# Antibody substitutions at a loop of uroporphyrin-III C-methyltransferase

One arginine, on a loop of the bacterial enzyme uroporphyrin-III C-methyltransferase, meets both the heavy and light chains of the antibody Fv in this tutorial. That enzyme is our target. Every structure and every effect on binding here is computed rather than measured.

Target sequence: MIQIERVYHHLEPGDSEGTRFLVERLWPRGVKKTLLKMDGWLKDVAPSTELRKWYGHDPERWPEFQRRYTRELGDHREALAPLLEAAREGDVTLLYSARDEAHNSAVVLKGYLERSLRSTRRRPTLH

Starting design: VH: QITLKESGPTLVKPTQTLTLTCTFSGFSLSSSYMGFSWIRQPPGKALEWLALILERGVKLNNPSLKSRLTVTKDTSKNQVVLTMTNMDPVDTATYYCARLDEEEGLTYWGQGTLVTVSS VL: DIQMTQSPSSLSTSVGDRVTITCRASQGVDERLAWYQQKPGKAPKLLIYEADNLQSGVASRFSGSGSGTDFTFTISSLQPEDVATYFCQQEDLLPYTFGQGTKLEIK

Modelled complex:
Amino acid sequence: MIQIERVYHHLEPGDSEGTRFLVERLWPRGVKKTLLKMDGWLKDVAPSTELRKWYGHDPERWPEFQRRYTRELGDHREALAPLLEAAREGDVTLLYSARDEAHNSAVVLKGYLERSLRSTRRRPTLH
Amino acid sequence: QITLKESGPTLVKPTQTLTLTCTFSGFSLSSSYMGFSWIRQPPGKALEWLALILERGVKLNNPSLKSRLTVTKDTSKNQVVLTMTNMDPVDTATYYCARLDEEEGLTYWGQGTLVTVSS
Amino acid sequence: DIQMTQSPSSLSTSVGDRVTITCRASQGVDERLAWYQQKPGKAPKLLIYEADNLQSGVASRFSGSGSGTDFTFTISSLQPEDVATYFCQQEDLLPYTFGQGTKLEIK
Repeated sequence: MIQIERVYHHLEPGDSEGTRFLVERLWPRGVKKTLLKMDGWLKDVAPSTELRKWYGHDPERWPEFQRRYTRELGDHREALAPLLEAAREGDVTLLYSARDEAHNSAVVLKGYLERSLRSTRRRPTLH
Repeated sequence: QITLKESGPTLVKPTQTLTLTCTFSGFSLSSSYMGFSWIRQPPGKALEWLALILERGVKLNNPSLKSRLTVTKDTSKNQVVLTMTNMDPVDTATYYCARLDEEEGLTYWGQGTLVTVSS
Repeated sequence: DIQMTQSPSSLSTSVGDRVTITCRASQGVDERLAWYQQKPGKAPKLLIYEADNLQSGVASRFSGSGSGTDFTFTISSLQPEDVATYFCQQEDLLPYTFGQGTKLEIK
């Protein structure tokens, strides 16, 4: 299962399981590295600097952001390998920093990964 | 409208403990924001970051101050409090509080309060 | 700690002139670089965040550029109200650190 979680909600001690990846290009403001429990920082899966700055969290740009970021993910499939491998083995949490919990890059990335797993899965669906 | 205001003593004797309060309006400490920082500026010198408290209560101090700093928050009063022990004349500075936002950084600053440490 | 070095330390120029201030970090900070304006007796005002993003309500004559260790702040046409001290700040690694400032004056 793939979940998304805002970094600032996770800085409390001792409560998360599964494989945890920071999926931001830049380190989250105000977070000391020793406080963020994670298994990897995957800068290359995050939106390009150009796309992130163009989006600027503008709600009117959300549909086009999803389209452009999905295209970037398709152009850099090799960067997704750690996430896909971890998701095949167990639960994965994508850590993000954005304040808008519904309209951020982790939402798009989660959907992309879930679609990729369905097209390559060899295990039977449970009934 | 978001505002911040520092309050506390303006004159402190060496070795005393300084307590400064930052009071907010226009948002609540229980609402969605990232964090809160204390910064000081000695007269004619660069700004120095002192401490940060994040929205879930995680505290981070500038290690150069040897744990002299304590930051706390009182959500019911919309206040963040800085305590700094063993004050020295070199700690004379204007002390600012500022809100740390995830997207823009230190966006909202208080007016600052000058604290003079004199024997 | 990441040291931030500004150049020049002071600058005197004329209204309408282009102003350029540089900031160098002792190690890479990606685009986590901010620029502030501080007028005498006032708190710093954030002008630019993430190297080149103009803060809301800030005049378009201000701009920034750079990434990594070398950053530039520009005023395209100096106005009388721009007399102030300007600081860079890295926002990548705690403790956050500030440049020593550039004092800007009009001839």

Binder residues carry H: for the heavy chain or L: for the light chain, while target residues, such as that arginine, R29, have no prefix. Numbering runs sequentially along each chain and follows no antibody scheme. Each step is made from, and compared with, the baseline, meaning the best design so far.

## Step 1: L:E91Y + L:Y96S

Is L:E91Y + L:Y96S affinity-enhancing, affinity-reducing or neutral? It is predicted to be strongly affinity-reducing, so the starting design stays.

In CDR-L3, L:E91 forms a salt bridge with R29 and L:Y96 hydrogen-bonds to the G30 backbone. The variant cannot be placed reliably on the target. Tyrosine lacks the charge for the first contact and serine probably lacks the reach for the second, but their effects cannot be separated.

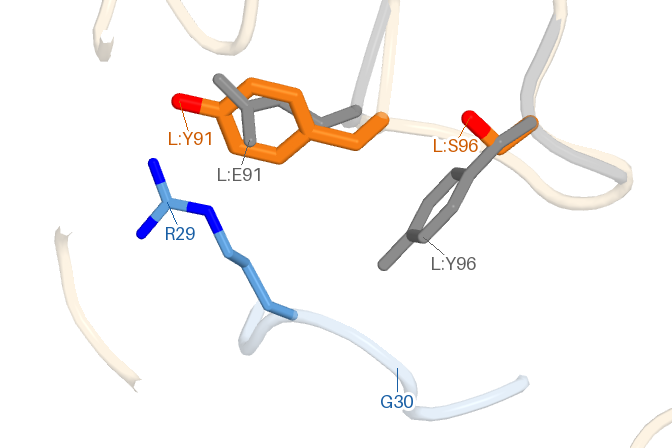
L:E91Y + L:Y96S is overlaid on the baseline pose near R29 and G30, with old side chains gray, new ones orange and target residues blue. These views use one predicted model apiece and draw its polar contacts as dashes; the text goes by what most predictions agree on, which may be fewer bonds.

## Step 2: H:E103D

Does H:E103D make a stronger binder than the baseline, or a weaker one? A weaker one, by prediction, and it is set aside.

Either acid at this CDR-H3 position makes a backbone hydrogen bond to R29, rests against H57 and hydrogen-bonds to it. Aspartate is one carbon shorter, but the unchanged contacts do not explain the loss.

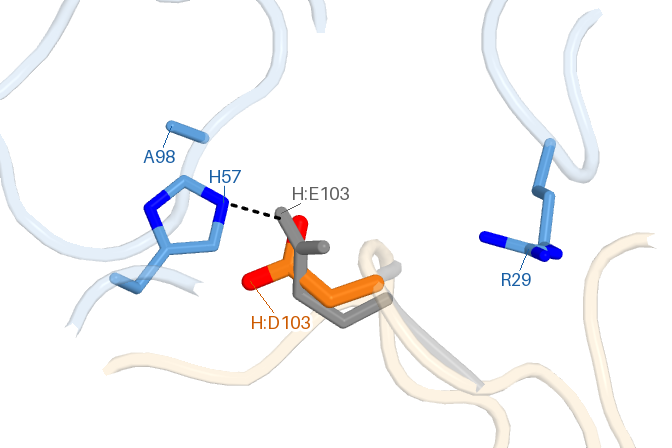
H:E103D is shown with R29, H57 and A98.

## Step 3: H:M34T + H:L100Y

Is binding worse or better with H:M34T + H:L100Y? Predicted binding is far worse, and the baseline holds.

H:M34 in CDR-H1 lies against Y8 and R29, while H:L100 in CDR-H3 only grazes G30. No dependable complex emerges for the variant. A short, branched threonine may leave a gap, or the tyrosine may crowd the target loop.

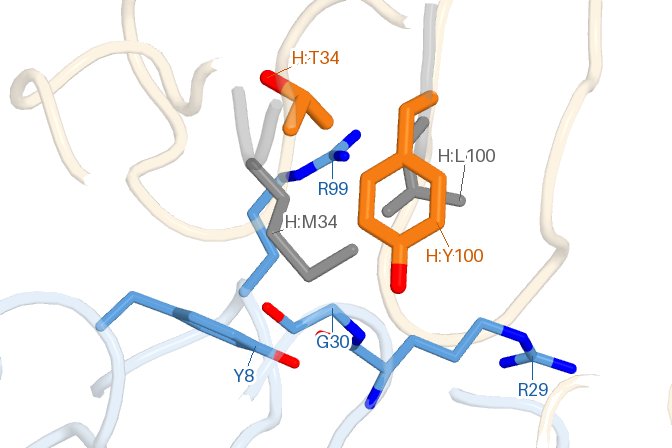
H:M34T + H:L100Y is overlaid on the baseline pose beside Y8, R29, G30 and R99.

## Step 4: H:E102Q + H:E103H

Would you expect H:E102Q + H:E103H to destabilise the complex? Yes, it is predicted to do so severely, and neither substitution stays.

In CDR-H3, both glutamates make backbone hydrogen bonds to R29. H:E102 also contacts Y8 and S97, and H:E103 engages H57. The variant has no convincing binding mode, perhaps because two negative charges vanish beside an arginine-rich surface.

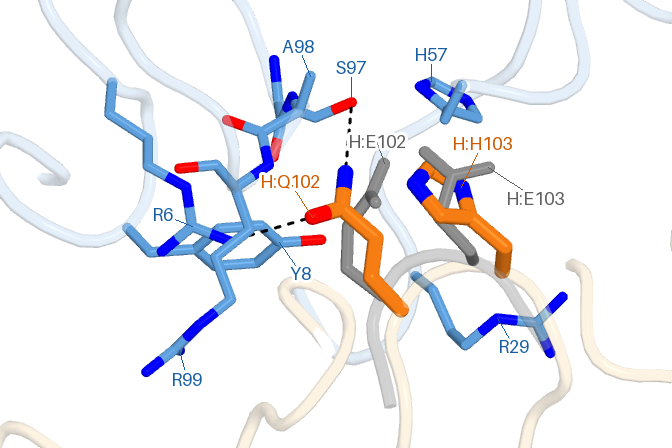
H:E102Q + H:E103H appears with target residues including Y8, R29, H57 and S97.

## Step 5: H:E102P

What is the call on H:E102P: keep, cut or indifferent? Keep, since predicted binding improves, making this the new baseline.

Proline gives up glutamate's contacts with S97, retains the Y8 packing and the backbone hydrogen bond to R29, and now rests against R99. Nearby, H:Y33 also meets R99, H:M34 moves from Y8 and R29 to R99, and H:E55 reaches Y8. Proline restricts backbone motion, so it may hold CDR-H3 in a shape that suits this packing.

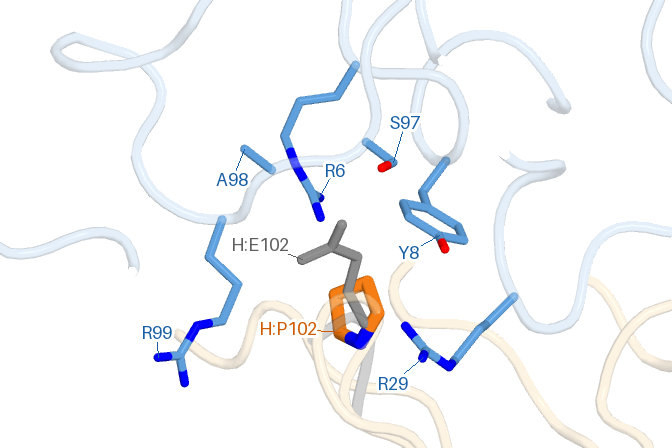
H:E102P is drawn with R6, Y8, R29, S97, A98 and R99.

## Step 6: H:E55H

Could you say whether H:E55H improves affinity? No, computed affinity drops sharply, and glutamate stays.

H:E55 in CDR-H2 forms a salt bridge with R6, leans on Y8 and hydrogen-bonds to H9. With histidine, the binder's placement becomes uncertain. A mostly neutral ring is presumably a poor replacement for the acid that pairs with R6.

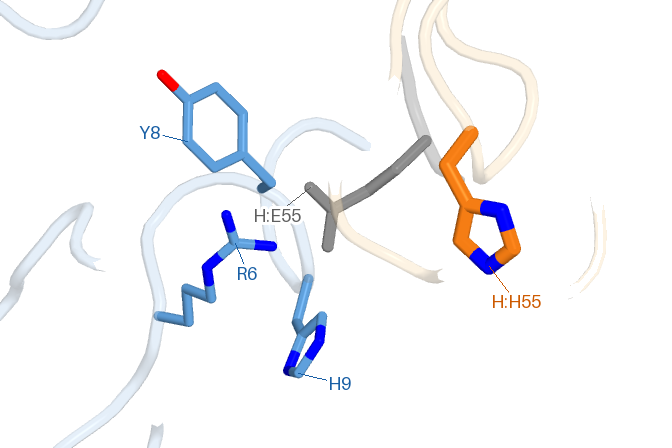
H:E55H is shown beside R6, Y8 and H9.

## Step 7: H:D101W

Would you class H:D101W as enhancing, reducing or neutral for affinity? The prediction is reducing, so the baseline stands.

In CDR-H3, the salt bridge from H:D101 to R99 gives way to tryptophan packing against the same arginine. H:M34 also loses R99, and H:R56 loses its hydrogen bond to H9. Aromatic rings can stack well on arginine, but here charge pairing seems more valuable.

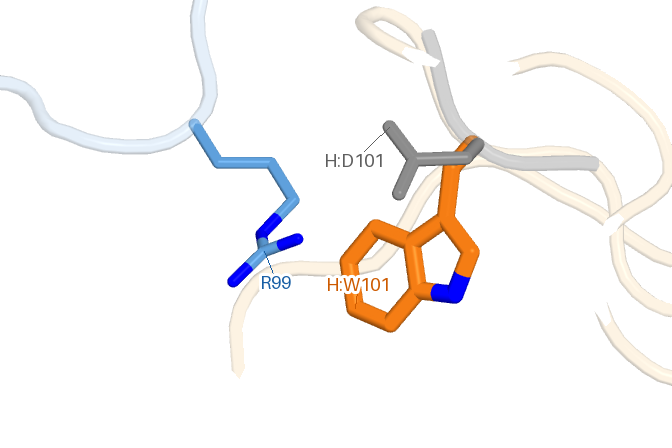
H:D101W is shown with R99.

## Step 8: H:R56Y + H:D101Q

Which better describes H:R56Y + H:D101Q, a stronger binder or a weaker one? It is modelled as weaker and is not carried forward.

Tyrosine in CDR-H2 preserves the arginine's packing and hydrogen bond with H9 and adds contact with Y8. Glutamine, however, loses the R99 salt bridge and merely brushes R29 and R99. H:Y33 and H:M34 also lose R99, and H:L54 loses G30. The missing charge is a plausible cause, as in step 7, though the tyrosine may contribute.

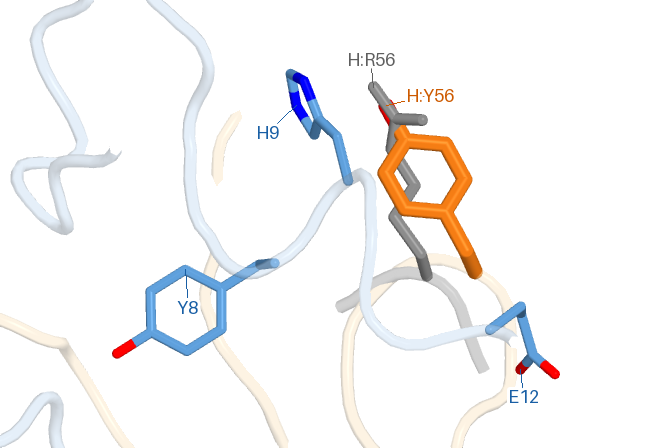
H:R56Y appears with Y8, H9 and E12.

## Step 9: H:G105Y + L:E91Q

Does binding get worse or better with H:G105Y + L:E91Q? Much worse, according to the prediction, and both are discarded.

H:G105 in CDR-H3 scarcely reaches R29, whereas L:E91 lies against it and pairs with its charge. The variant finds no trustworthy position on the target. As in step 1, the acid at L:91 is gone, but replacing glycine with a large ring could also disrupt the fit.

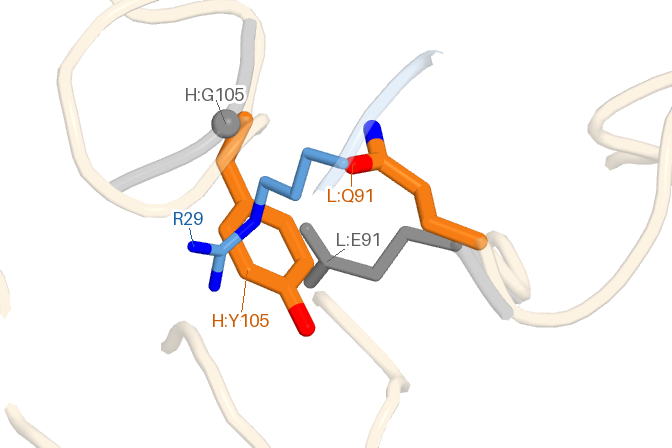
H:G105Y + L:E91Q is overlaid on the baseline pose around R29.

## Step 10: L:D30G

Should L:D30G destabilise the complex? Yes, the modelled complex is less stable, so aspartate remains.

L:D30 in CDR-L1 touches L26 and forms a salt bridge with K43. Glycine, having no side chain, keeps no consistent contact. A new salt bridge from L:E31 to R52 and a backbone hydrogen bond from H:Y33 to R6 apparently fail to compensate.

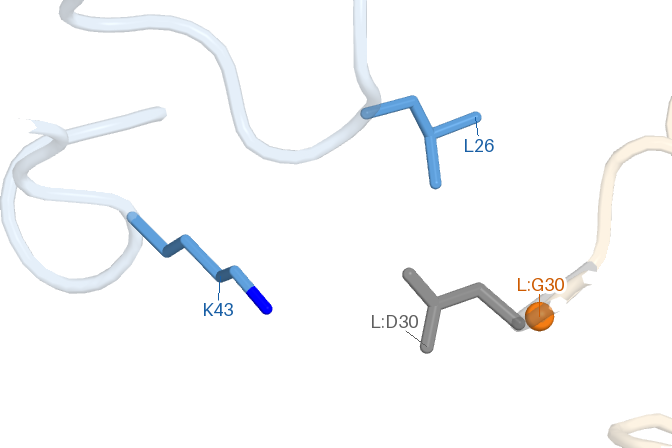
L:D30G is drawn with L26 and K43.

## Step 11: H:R56K + H:E103D

Would you keep H:R56K + H:E103D, cut it or be indifferent? Keep it: predicted binding improves, and both join the baseline.

Lysine still rests on H9 but loses the hydrogen bond. Aspartate retains the backbone hydrogen bond to R29, the H57 packing and a hydrogen bond to the R99 backbone, while losing the H57 hydrogen bond and an R99 salt bridge. New packing of H:E55 on H9 and L:D52 on K53 may help, though the contacts do not clearly explain the gain.

H:E103D alone is unfavorable in step 2, so the difference could come from the lysine, the neighbouring H:P102 now present, or both.

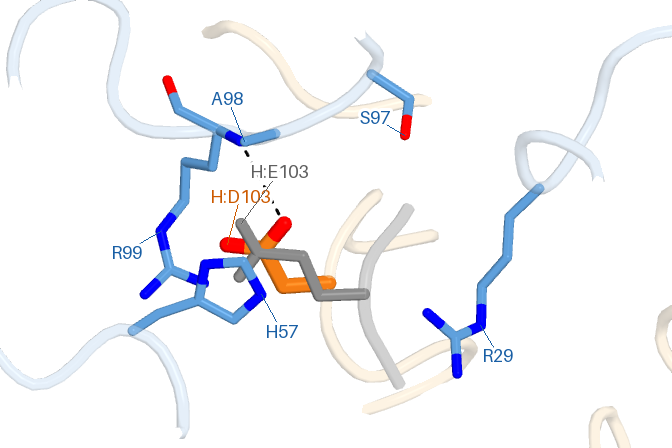
H:E103D is shown among R29, H57, S97, A98 and R99.

## Step 12: H:D103A + L:Y49R

Can you tell whether H:D103A + L:Y49R improves affinity? No, predicted affinity falls, and the baseline is unchanged.

Alanine keeps the backbone hydrogen bond to R29 but loses H57 and R99. In the framework, L:Y49 only skims R29, and its replacement puts another positive charge close by. Packing on H9, L26 and K53 also thins elsewhere. Lost contacts, charge repulsion or both could be responsible.

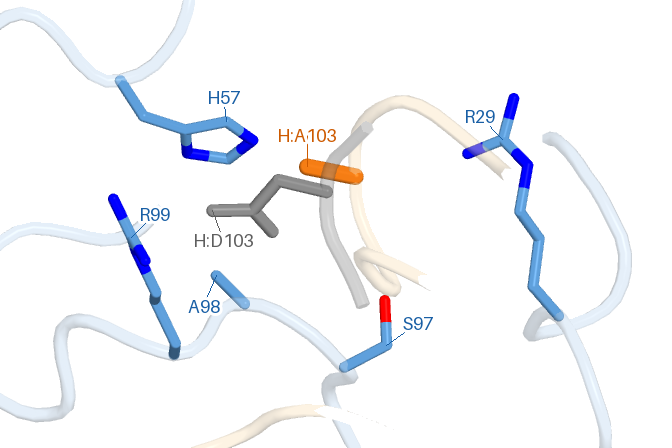
H:D103A appears with R29, H57, S97, A98 and R99.

## Step 13: H:L60S + L:N53T

Does H:L60S + L:N53T count as affinity-enhancing, affinity-reducing or neutral? It is computed to be affinity-enhancing and becomes the baseline.

H:L60 in CDR-H2 lies against K32, whereas serine only brushes K32 and L35. In CDR-L2, both asparagine and threonine hardly touch K53. A small polar residue may suit the edge of a lysine-rich patch, but the contacts do not account for the improvement, and neither substitution can take sole credit.

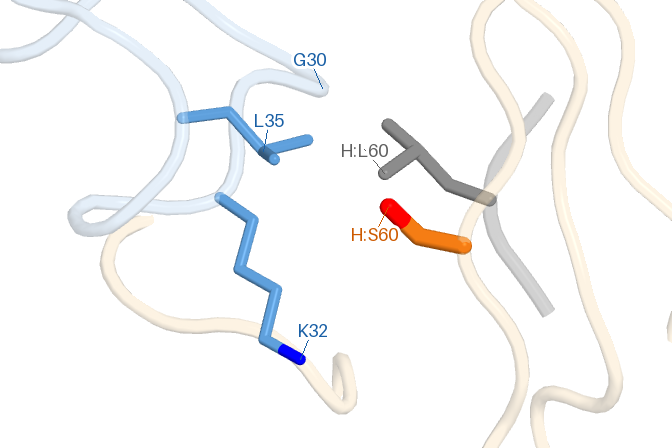
H:L60S is shown near G30, K32 and L35.

## Step 14: L:L93D

Is the L:L93D variant a stronger binder or a weaker one? Neither, as it is predicted to bind about equally, and leucine stays.

Both residues at this CDR-L3 position rest against K33, and aspartate adds a hydrogen bond to its backbone. The loss of packing between L:D52 and K53 may offset that addition.

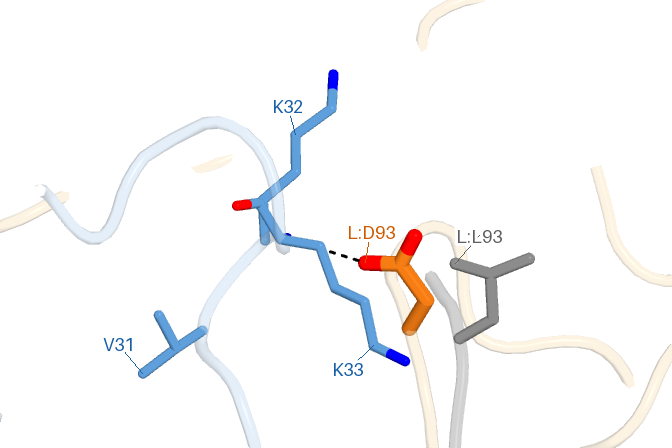
L:L93D is drawn with V31, K32 and K33.

## Step 15: L:L94I

Is binding worse or better with L:L94I? Neither: modelled binding is about the same, and the baseline holds.

In CDR-L3, leucine contacts K32, while isoleucine spreads across G30, V31 and K32. L:E31 gains a salt bridge with K53, and H:Y33 loses a hydrogen bond to E101. Either hydrophobic shape seems adequate, so touching more residues need not help.

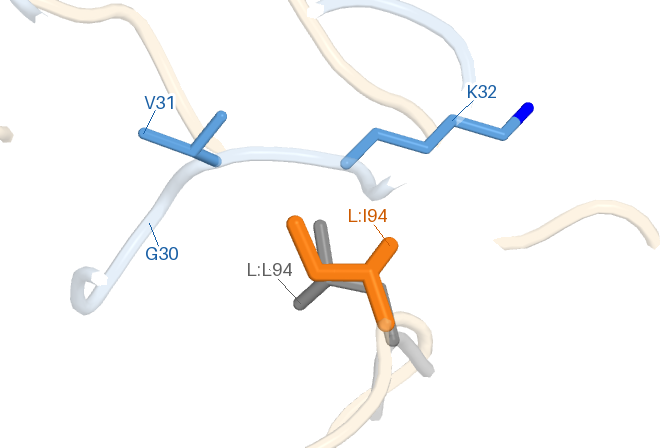
L:L94I appears beside G30, V31 and K32.

## Step 16: L:Y49L

Would you expect L:Y49L to destabilise the complex? No, predicted stability is essentially level, and the baseline keeps tyrosine.

Leucine turns a glancing contact with R29 into closer packing, while H:E55 loses its packing on Y8 and L:D52 on K53. These changes may cancel, leaving this framework position tolerant of either uncharged residue.

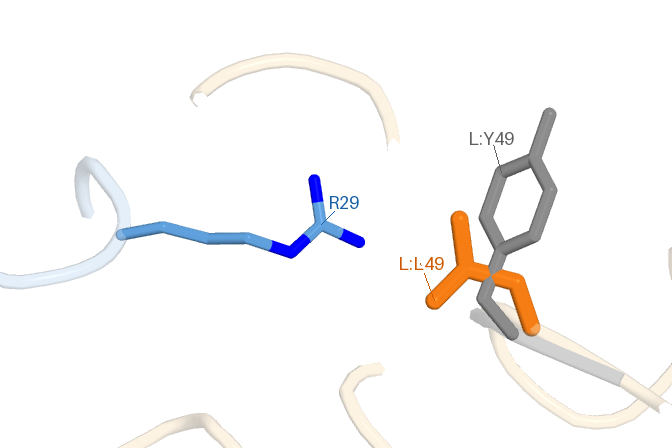
L:Y49L is shown with R29.

## Step 17: H:E55V + L:D52E

What is your call on H:E55V + L:D52E: keep, cut or indifferent? Cut, because predicted binding worsens.

Valine holds none of the contacts that H:E55 makes with R6, Y8 and H9, while the longer acid in CDR-L2 preserves the packing and salt bridge with K53. Around target R99, H:M34 loses contact, H:E104 gains a salt bridge, and the binder's own H:R99 brings a like charge near. Step 6 makes the loss of H:E55 the likelier cause, although this pair does not isolate it.

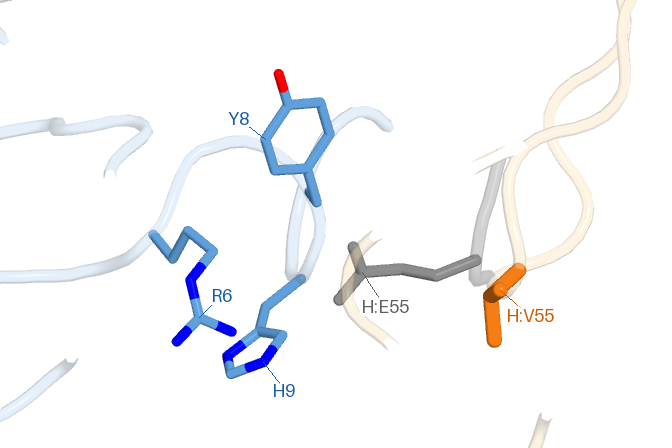
H:E55V is drawn with R6, Y8 and H9.

## What this target wants from a binder

The best design comes from step 13 and carries H:R56K + H:L60S + H:E102P + H:E103D + L:N53T. Its interface is confidently modelled, and it is predicted to bind far better than the start.

Final design: VH: QITLKESGPTLVKPTQTLTLTCTFSGFSLSSSYMGFSWIRQPPGKALEWLALILEKGVKSNNPSLKSRLTVTKDTSKNQVVLTMTNMDPVDTATYYCARLDPDEGLTYWGQGTLVTVSS VL: DIQMTQSPSSLSTSVGDRVTITCRASQGVDERLAWYQQKPGKAPKLLIYEADTLQSGVASRFSGSGSGTDFTFTISSLQPEDVATYFCQQEDLLPYTFGQGTKLEIK

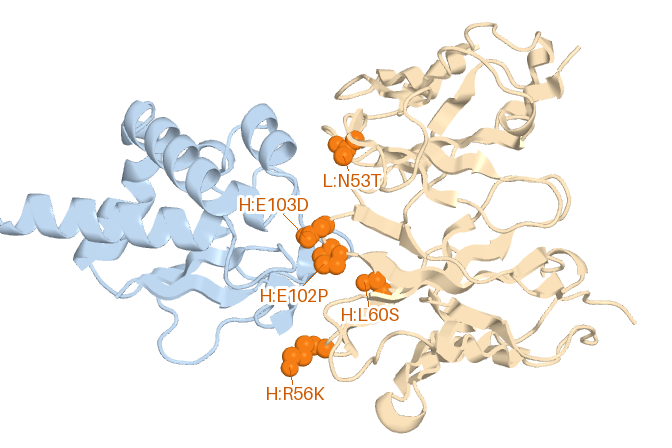
The whole final complex shows the target in pale blue, the binder in pale orange and side chains that differ from the start as orange spheres.

The predictions favor acids facing the target's positive charges: H:E55 at R6, H:D101 at R99 and L:D30 at K43, each supported by a single substitution. L:E91 at R29 also looks important, though it is only changed in pairs. L:E50, L:D52 and L:D92 extend the pattern to R52, K53 and K33.

In CDR-H3, they favor proline at H:102, against Y8 and R99, followed by an acid whose preferred length may depend on context. In the final model, H:D103 contacts H57 and does form a salt bridge with R99. Along the R29 loop, H:L52, H:L54 and H:L100 supply hydrophobic packing, and L:Y96 hydrogen-bonds to the G30 backbone. Lysine at H:56, serine at H:60 and threonine at L:53 are favored only as parts of pairs, while L:93, L:94 and L:49 allow some variation.

The predictions argue against trading the salt-bridging acids for uncharged residues, however bulky. More tentatively, they also discourage placing extra positive charge or large CDR-H3 rings beside R29 and G30.